# Nanobody mutations at the surface of dynein light chain roadblock-type 2

Target, dynein light chain roadblock-type 2 from Sciaridae: MANKTIREQREYIEECIRLIMQKKDVSDALVIDLNGYPMKSTMSDELTLRHIGLYGQVIDKARFMLTQLDPNDEITFMRIRSKNHEVIITPDDKCIFLVIQNPRSEDRL

Starting nanobody (VHH): QVQLQESGGGLVQPGGSLRLSCAASGSTSSINFMGWYRQPPGKQREWVATILADGNLLYADSVKGRFAISRDNAKNTVYLQMNDLKPEDTAVYYCNAQVRFRSSWGQGTQVTVSS

Predicted starting complex, target first:
Amino acid sequence: MANKTIREQREYIEECIRLIMQKKDVSDALVIDLNGYPMKSTMSDELTLRHIGLYGQVIDKARFMLTQLDPNDEITFMRIRSKNHEVIITPDDKCIFLVIQNPRSEDRL
Amino acid sequence: QVQLQESGGGLVQPGGSLRLSCAASGSTSSINFMGWYRQPPGKQREWVATILADGNLLYADSVKGRFAISRDNAKNTVYLQMNDLKPEDTAVYYCNAQVRFRSSWGQGTQVTVSS
């Protein structure tokens, strides 16, 4: 029973990554457990470690801010768009998904 | 909070070896990974090596095959064995520990590789 649950979670994460990587303009994906350990990454090791530390602090701070403003609310996703990239951060019950997109300039507004 | 203390730096000739140590103290039970960064003179801090909580070892390409990271869990200490040292390895070496998403840094130890 416990082994099937762990196997099912790994299979779920791998399927999610596969589907995410099929979407337009997606360059990378990263799944982090709630303790900050990398579960799956399409990036190099150095970029993976940098993304965990930097974006993990962003999500932690955002959650803290929301708790101070409305403790009955929760973040369902965050989107950070910069000049050259868009990062989508989606917390889940047991992990955090981080998706990097490189949108084309004609799609910007 | 985690405190980090590096040791083992020094002056060594090219081709020589050094072993750096980083002792962690404080709230160490939640450390996800520990590692080493370095800042060469006049350059930005760059990643060297990391050991994950599960024991996986990660290395920057520039040090693969020459450096080895290891950990003694009983002492909460991480080591960096540096072999075949080159002048470009000259830098201040910083220990890093990450608890969840927060980084703690040591004060640094100087490594100088010079003939």

The site comprised a target loop from N35 to P38, nearby I32, and helical residues from D45 to R63. In the starting binder, N32 of CDR1 and L52 and D54 of CDR2 met the loop. Binder F33, W47, T50 and L58 gathered around target L49, while F101 of CDR3 reached toward target G56 and D60. Residues are numbered sequentially along each chain, not by an antibody scheme.

All structures and outcomes were computed predictions, and none was confirmed by experiment.

## CDR3 and CDR2 along the target loop and helical surface

Trial 1 made R100->S in CDR3, where the arginine only grazed target N35 and G36. The variant was a far poorer predicted binder than the starting design and could not be placed reliably on the target. The arginine's sparse contacts did not explain so large a loss.

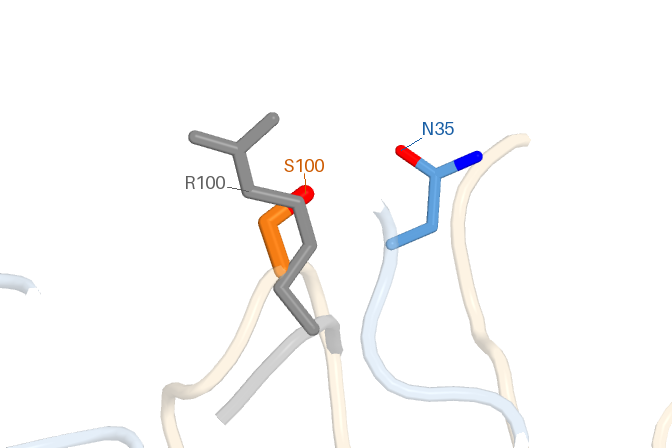
R100->S beside target N35, with the old side chain in gray, the new one in orange and the target in blue. Each close-up shows one of several predicted models, with close polar atoms joined by dashes; a bond that most other predictions lack is treated as absent in the text.

In trial 2, L58->E replaced a CDR2 leucine that rested against target D45 and L49. This design was expected to be a much weaker binder, and its position on the target was uncertain. Glutamate would bring a negative charge close to D45 while removing nonpolar surface, and either change could have been costly.

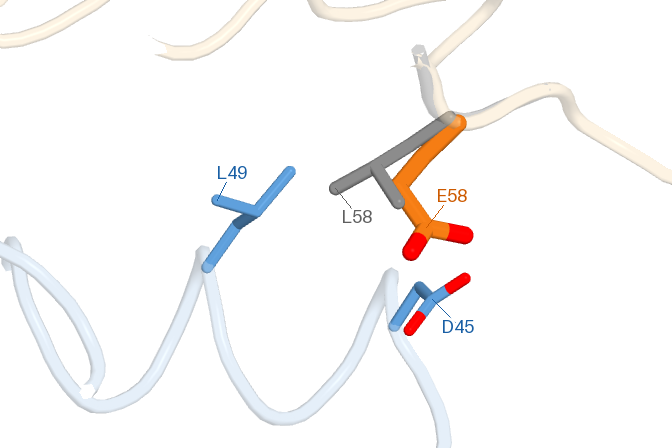
L58->E, overlaid on the earlier design's pose, with target D45 and L49.

Trial 3 introduced F101->N in CDR3. The phenylalanine contacted target I32, G36, I52, G56, Q57, D60 and I96, and made a backbone hydrogen bond to Q57. A much poorer predicted binder resulted, with no well-defined complex. The small, polar amide probably could not replace the nonpolar bulk of the ring.

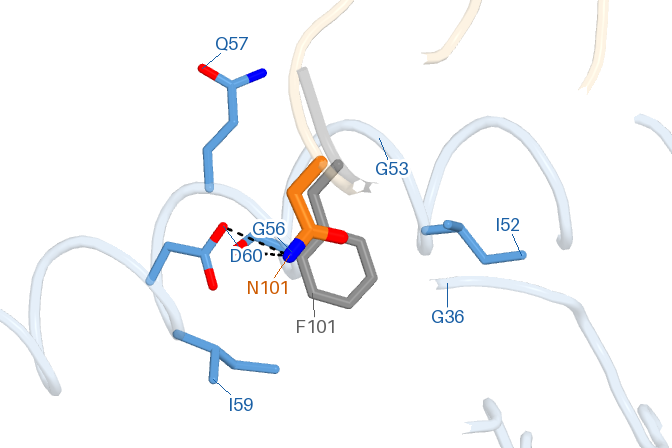
F101->N among target G36, I52, G56, Q57 and D60.

Trial 4 exchanged the same broadly contacting phenylalanine for serine, F101->S. It too was expected to be a far weaker binder, and no dependable binding arrangement emerged. Together, the two polar replacements suggested that this position needed a hydrophobic side chain.

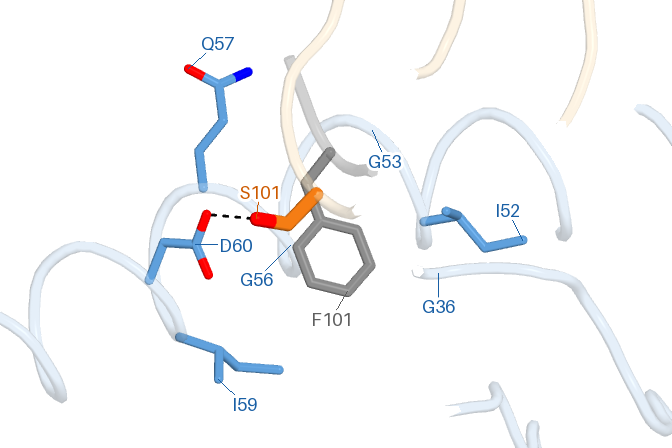
F101->S with target G36, I52, G56, Q57 and D60.

Trial 5 combined F101->S with Q98->M, which replaced a CDR3 glutamine lightly touching target I52 and G53. The pair gave a far poorer predicted binder that lacked a settled placement. Methionine did not rescue the serine mutation, and its own effect could not be separated out.

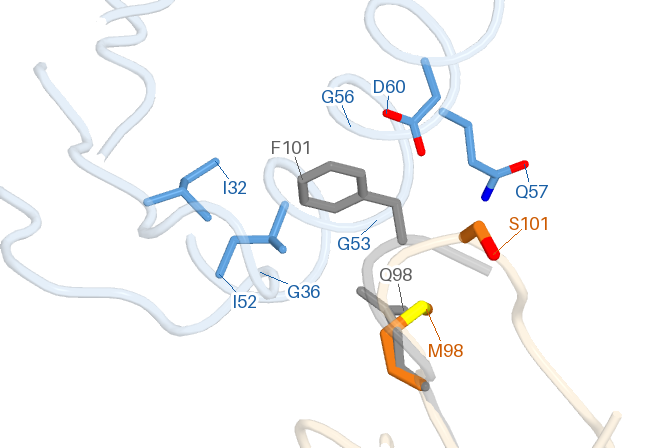
F101->S and Q98->M, superimposed on the earlier design's pose, near target I52, G53, G56 and D60.

In trial 6, Q98->S alone shortened the glutamine beside target I52 and G53. The expectation was again a much weaker binder, with an unreliable bound structure. Serine may have been too short to pack against the helix, although the glutamine's faint contacts hardly accounted for the size of the effect.

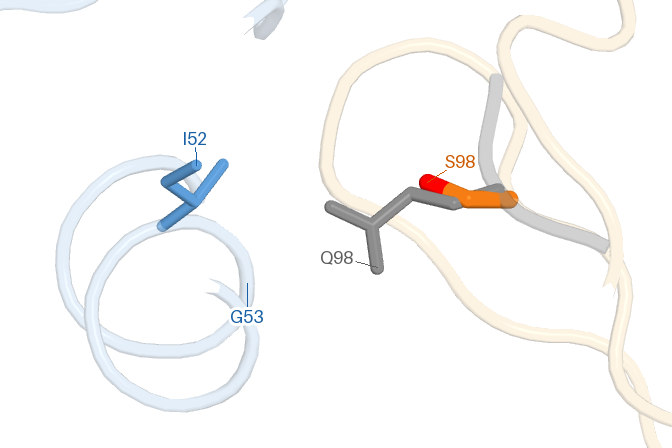
Q98->S next to target I52 and G53.

Trial 7 returned to the binder leucine lying against target D45 and L49, with L58->F. The variant was a much poorer predicted binder, and its placement was uncertain. Hydrophobicity alone was apparently insufficient here, perhaps because a rigid ring did not fit the space that leucine occupied. The starting sequence remained the best design so far.

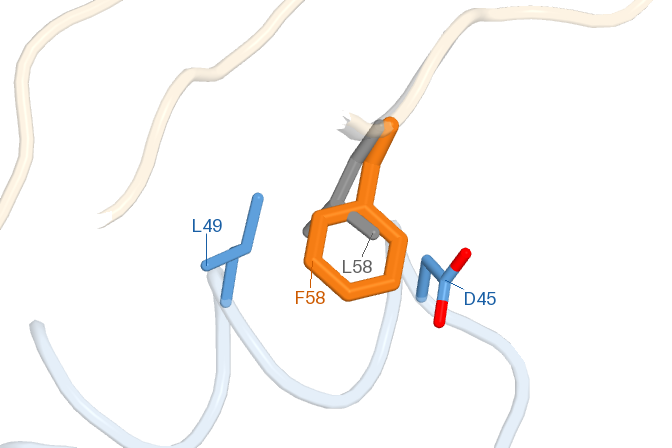
L58->F, laid over the earlier design's pose, beside target D45 and L49.

Trial 8 tested F101->L, replacing the ring that spanned the target from I32 and G36 to Q57 and D60. This was a better predicted binder and became the best design so far. The leucine settled against target G56, I59 and D60, and its backbone hydrogen-bonded to that of Q57. Elsewhere, binder F33 and Q98 gained packing against target I52, and binder R102 formed a salt bridge with target D60, while binder L58 lost its packing against target L49. A smaller side chain that was still hydrophobic probably let the neighboring residues sit more favorably on the helix, even though it touched less of the target itself.

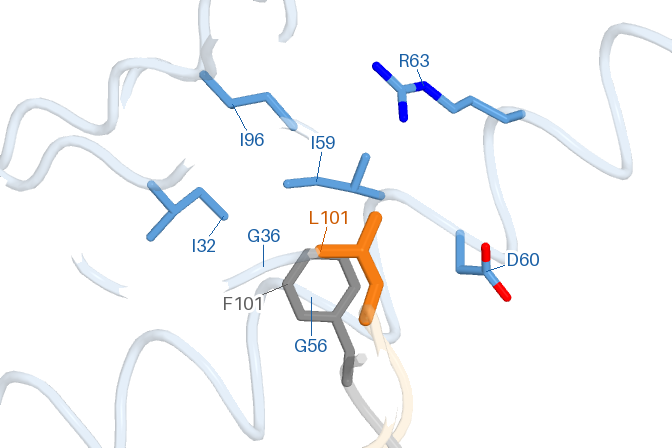
F101->L amid target I32, G36, G56, I59, D60, R63 and I96.

## CDR1, CDR2 and CDR3 around target Y37 and G53

Trial 9 made L52->M in CDR2, where the leucine now only brushed target Y37 and L49. The variant was expected to be a stronger binder, and the mutation was carried forward. Methionine lay against target Y37, P38 and L49, and binder N32 gained a hydrogen bond to target N35. The longer, unbranched side chain probably filled the space between loop and helix more fully than leucine could.

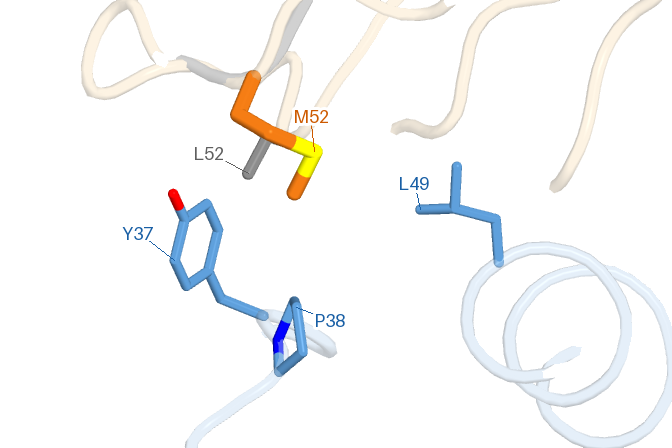
L52->M with target Y37, P38 and L49.

In trial 10, S30->R changed a CDR1 serine that had no consistent contact with the target. Predicted binding was essentially unchanged, and serine was retained. The arginine reached just far enough to graze target N35, which suggested a peripheral position with room for a large residue but little for it to hold.

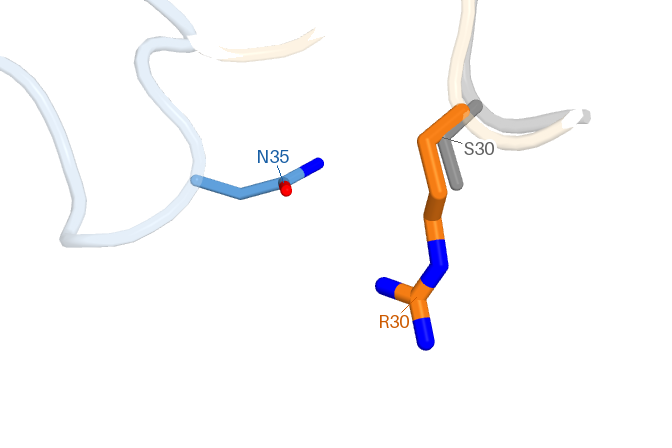
S30->R near target N35.

Trial 11 introduced S103->Q in CDR3, at a serine resting on target G53. The result was a poorer predicted binder, and it was set aside. Glutamine kept the G53 contact and added both packing and a hydrogen bond to target Q57, so the contacts did not explain the loss. Fitting a longer polar side chain so close to the helix may have cost more than the new bond returned.

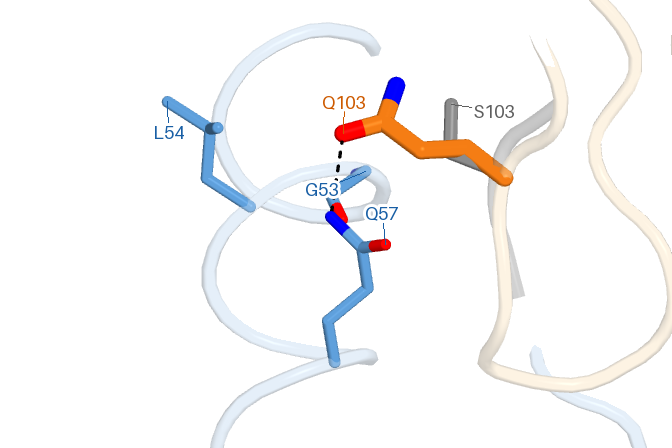
S103->Q alongside target G53, L54 and Q57.

Trial 12 paired A53->R with N56->R in CDR2. The alanine lightly touched target Y37, and the asparagine made no lasting target contact. Together they gave a better predicted binder, which became the best design so far. Binder R53 pressed against target Y37, while binder R56 only skimmed it. Arginine's long chain and flat, charged tip suit an aromatic ring, which may explain the gain, but neither mutation was made alone.

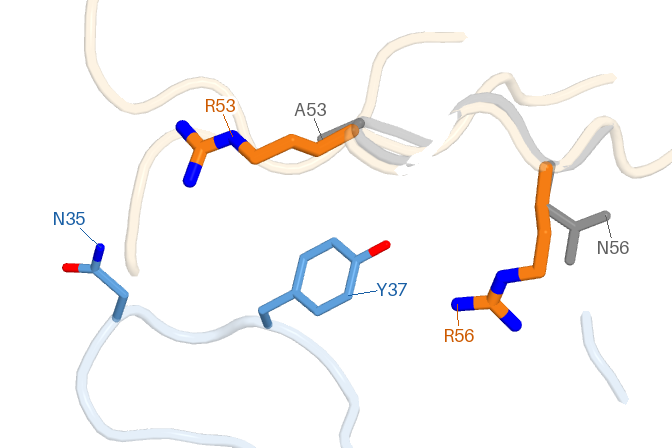
A53->R and N56->R by target N35 and Y37.

## Contacts with target I52 and the loop from N35 to Y37

Trial 13 combined Q98->S and R100->S. By this point the glutamine packed against target I52, while the arginine still only grazed target N35 and G36. The double mutant was expected to be a weaker binder and was not kept. Binder S98 retained just a faint contact with I52, and binder S100 brushed the same loop residues as before. Reduced packing on I52 was a plausible cause, though this trial could not separate the two mutations.

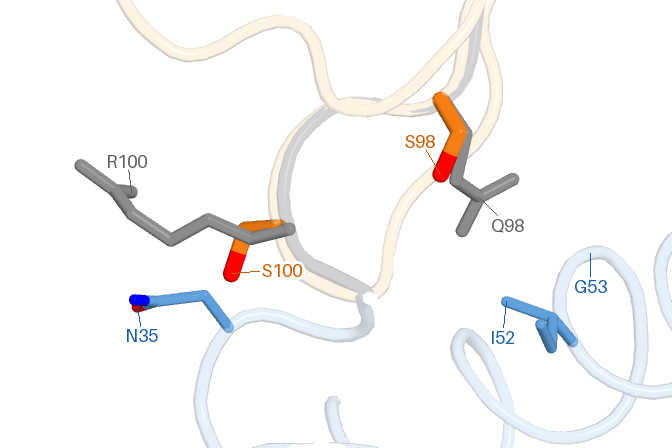
Q98->S and R100->S with target N35, I52 and G53.

In trial 14, F33->A in CDR1 accompanied R100->L in CDR3. The phenylalanine lay across target L49 and I52, and the arginine skimmed target N35 and G36. This was a far poorer predicted binder, with no trustworthy placement, and it was discarded. Removing the ring may have left a hydrophobic patch uncovered, but a contribution from the leucine could not be excluded.

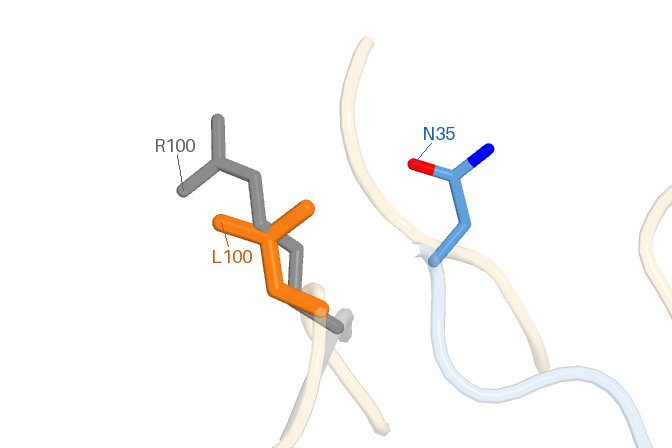
R100->L beside target N35.

Trial 15 removed the side chain of that lightly contacting arginine altogether, with R100->G. The variant was neither a better nor a poorer predicted binder, and arginine stayed. Glycine remained in marginal contact with target N35 and G36. The side chain thus seemed dispensable here, in contrast to the large loss with serine in trial 1. The intervening mutations may have made the interface more tolerant, although glycine and serine were never compared alone in the same design.

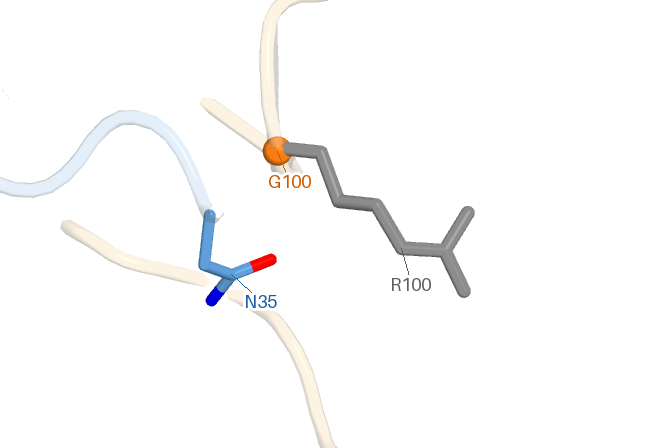
R100->G near target N35.

Trial 16 applied Q98->S by itself to the glutamine packed against target I52. A weaker binder was expected, so glutamine was retained. Serine made only slight contact with I52, supporting the inference that this position needed the reach of a longer side chain. This mutation could therefore have accounted for the loss in trial 13. Its penalty was smaller than in the starting design, but ran in the same direction.

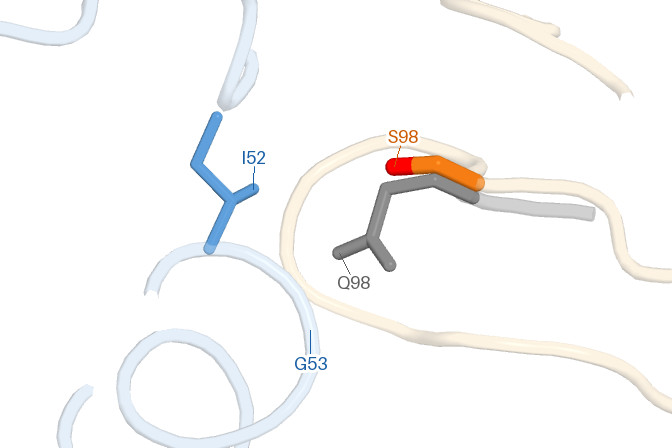
Q98->S facing target I52 and G53.

Trial 17 made R53->V in CDR2, replacing the arginine that lay against target Y37. The variant was a poorer predicted binder and was not adopted. Valine also packed against Y37, so contact alone did not explain the difference. Arginine's length or positive charge may have suited the tyrosine ring better than a short, branched side chain did.

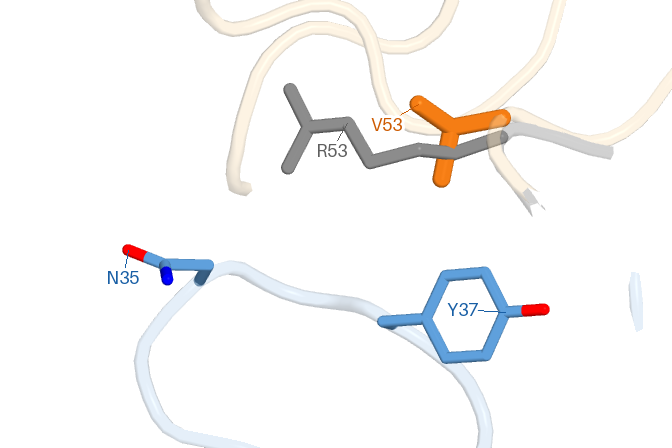
R53->V with target N35 and Y37.

## The complex and the preferences of the site

The best design overall came from trial 12 and carried L52->M, A53->R, N56->R and F101->L. It was a far better predicted binder than the starting nanobody, and its interface was modelled with confidence.

Final nanobody: QVQLQESGGGLVQPGGSLRLSCAASGSTSSINFMGWYRQPPGKQREWVATIMRDGRLLYADSVKGRFAISRDNAKNTVYLQMNDLKPEDTAVYYCNAQVRLRSSWGQGTQVTVSS

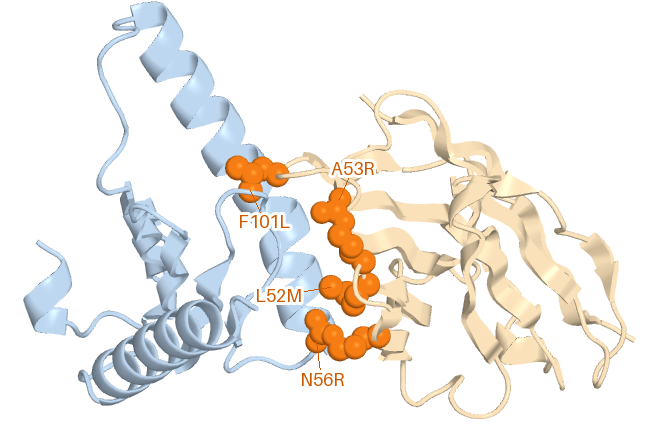
The whole final complex, with the target in pale blue, the binder in pale orange and the side chains that differ from the start as orange spheres.

On the helical surface, the predictions favored a medium-sized hydrophobic side chain at binder position 101, against target G56, I59 and D60. Leucine was preferred to phenylalanine, and both were far ahead of asparagine and serine. Nearby, glutamine at binder position 98 reached target I52, and binder R102 paired with target D60. Binder F33, W47 and T50 covered target L49, although neither these nor R102 were mutated individually. Beside target D45, binder position 58 favored leucine over an acidic or aromatic replacement.

At the target loop, the predictions favored long, flexible side chains: methionine at binder position 52 to span target Y37, P38 and L49, and arginine at position 53 against Y37. Binder N32 and D54 supplied hydrogen bonds to this loop, while the separate value of binder R56 remained unknown. Arginine at binder position 30 and glycine at 100 made little difference where they were tried. The predictions argued against small polar residues at binder position 101, glutamate or phenylalanine at 58, serine at 98, valine at 53, glutamine at 103, the pairing of F33->A with R100->L and, at least in the starting design, serine at 100.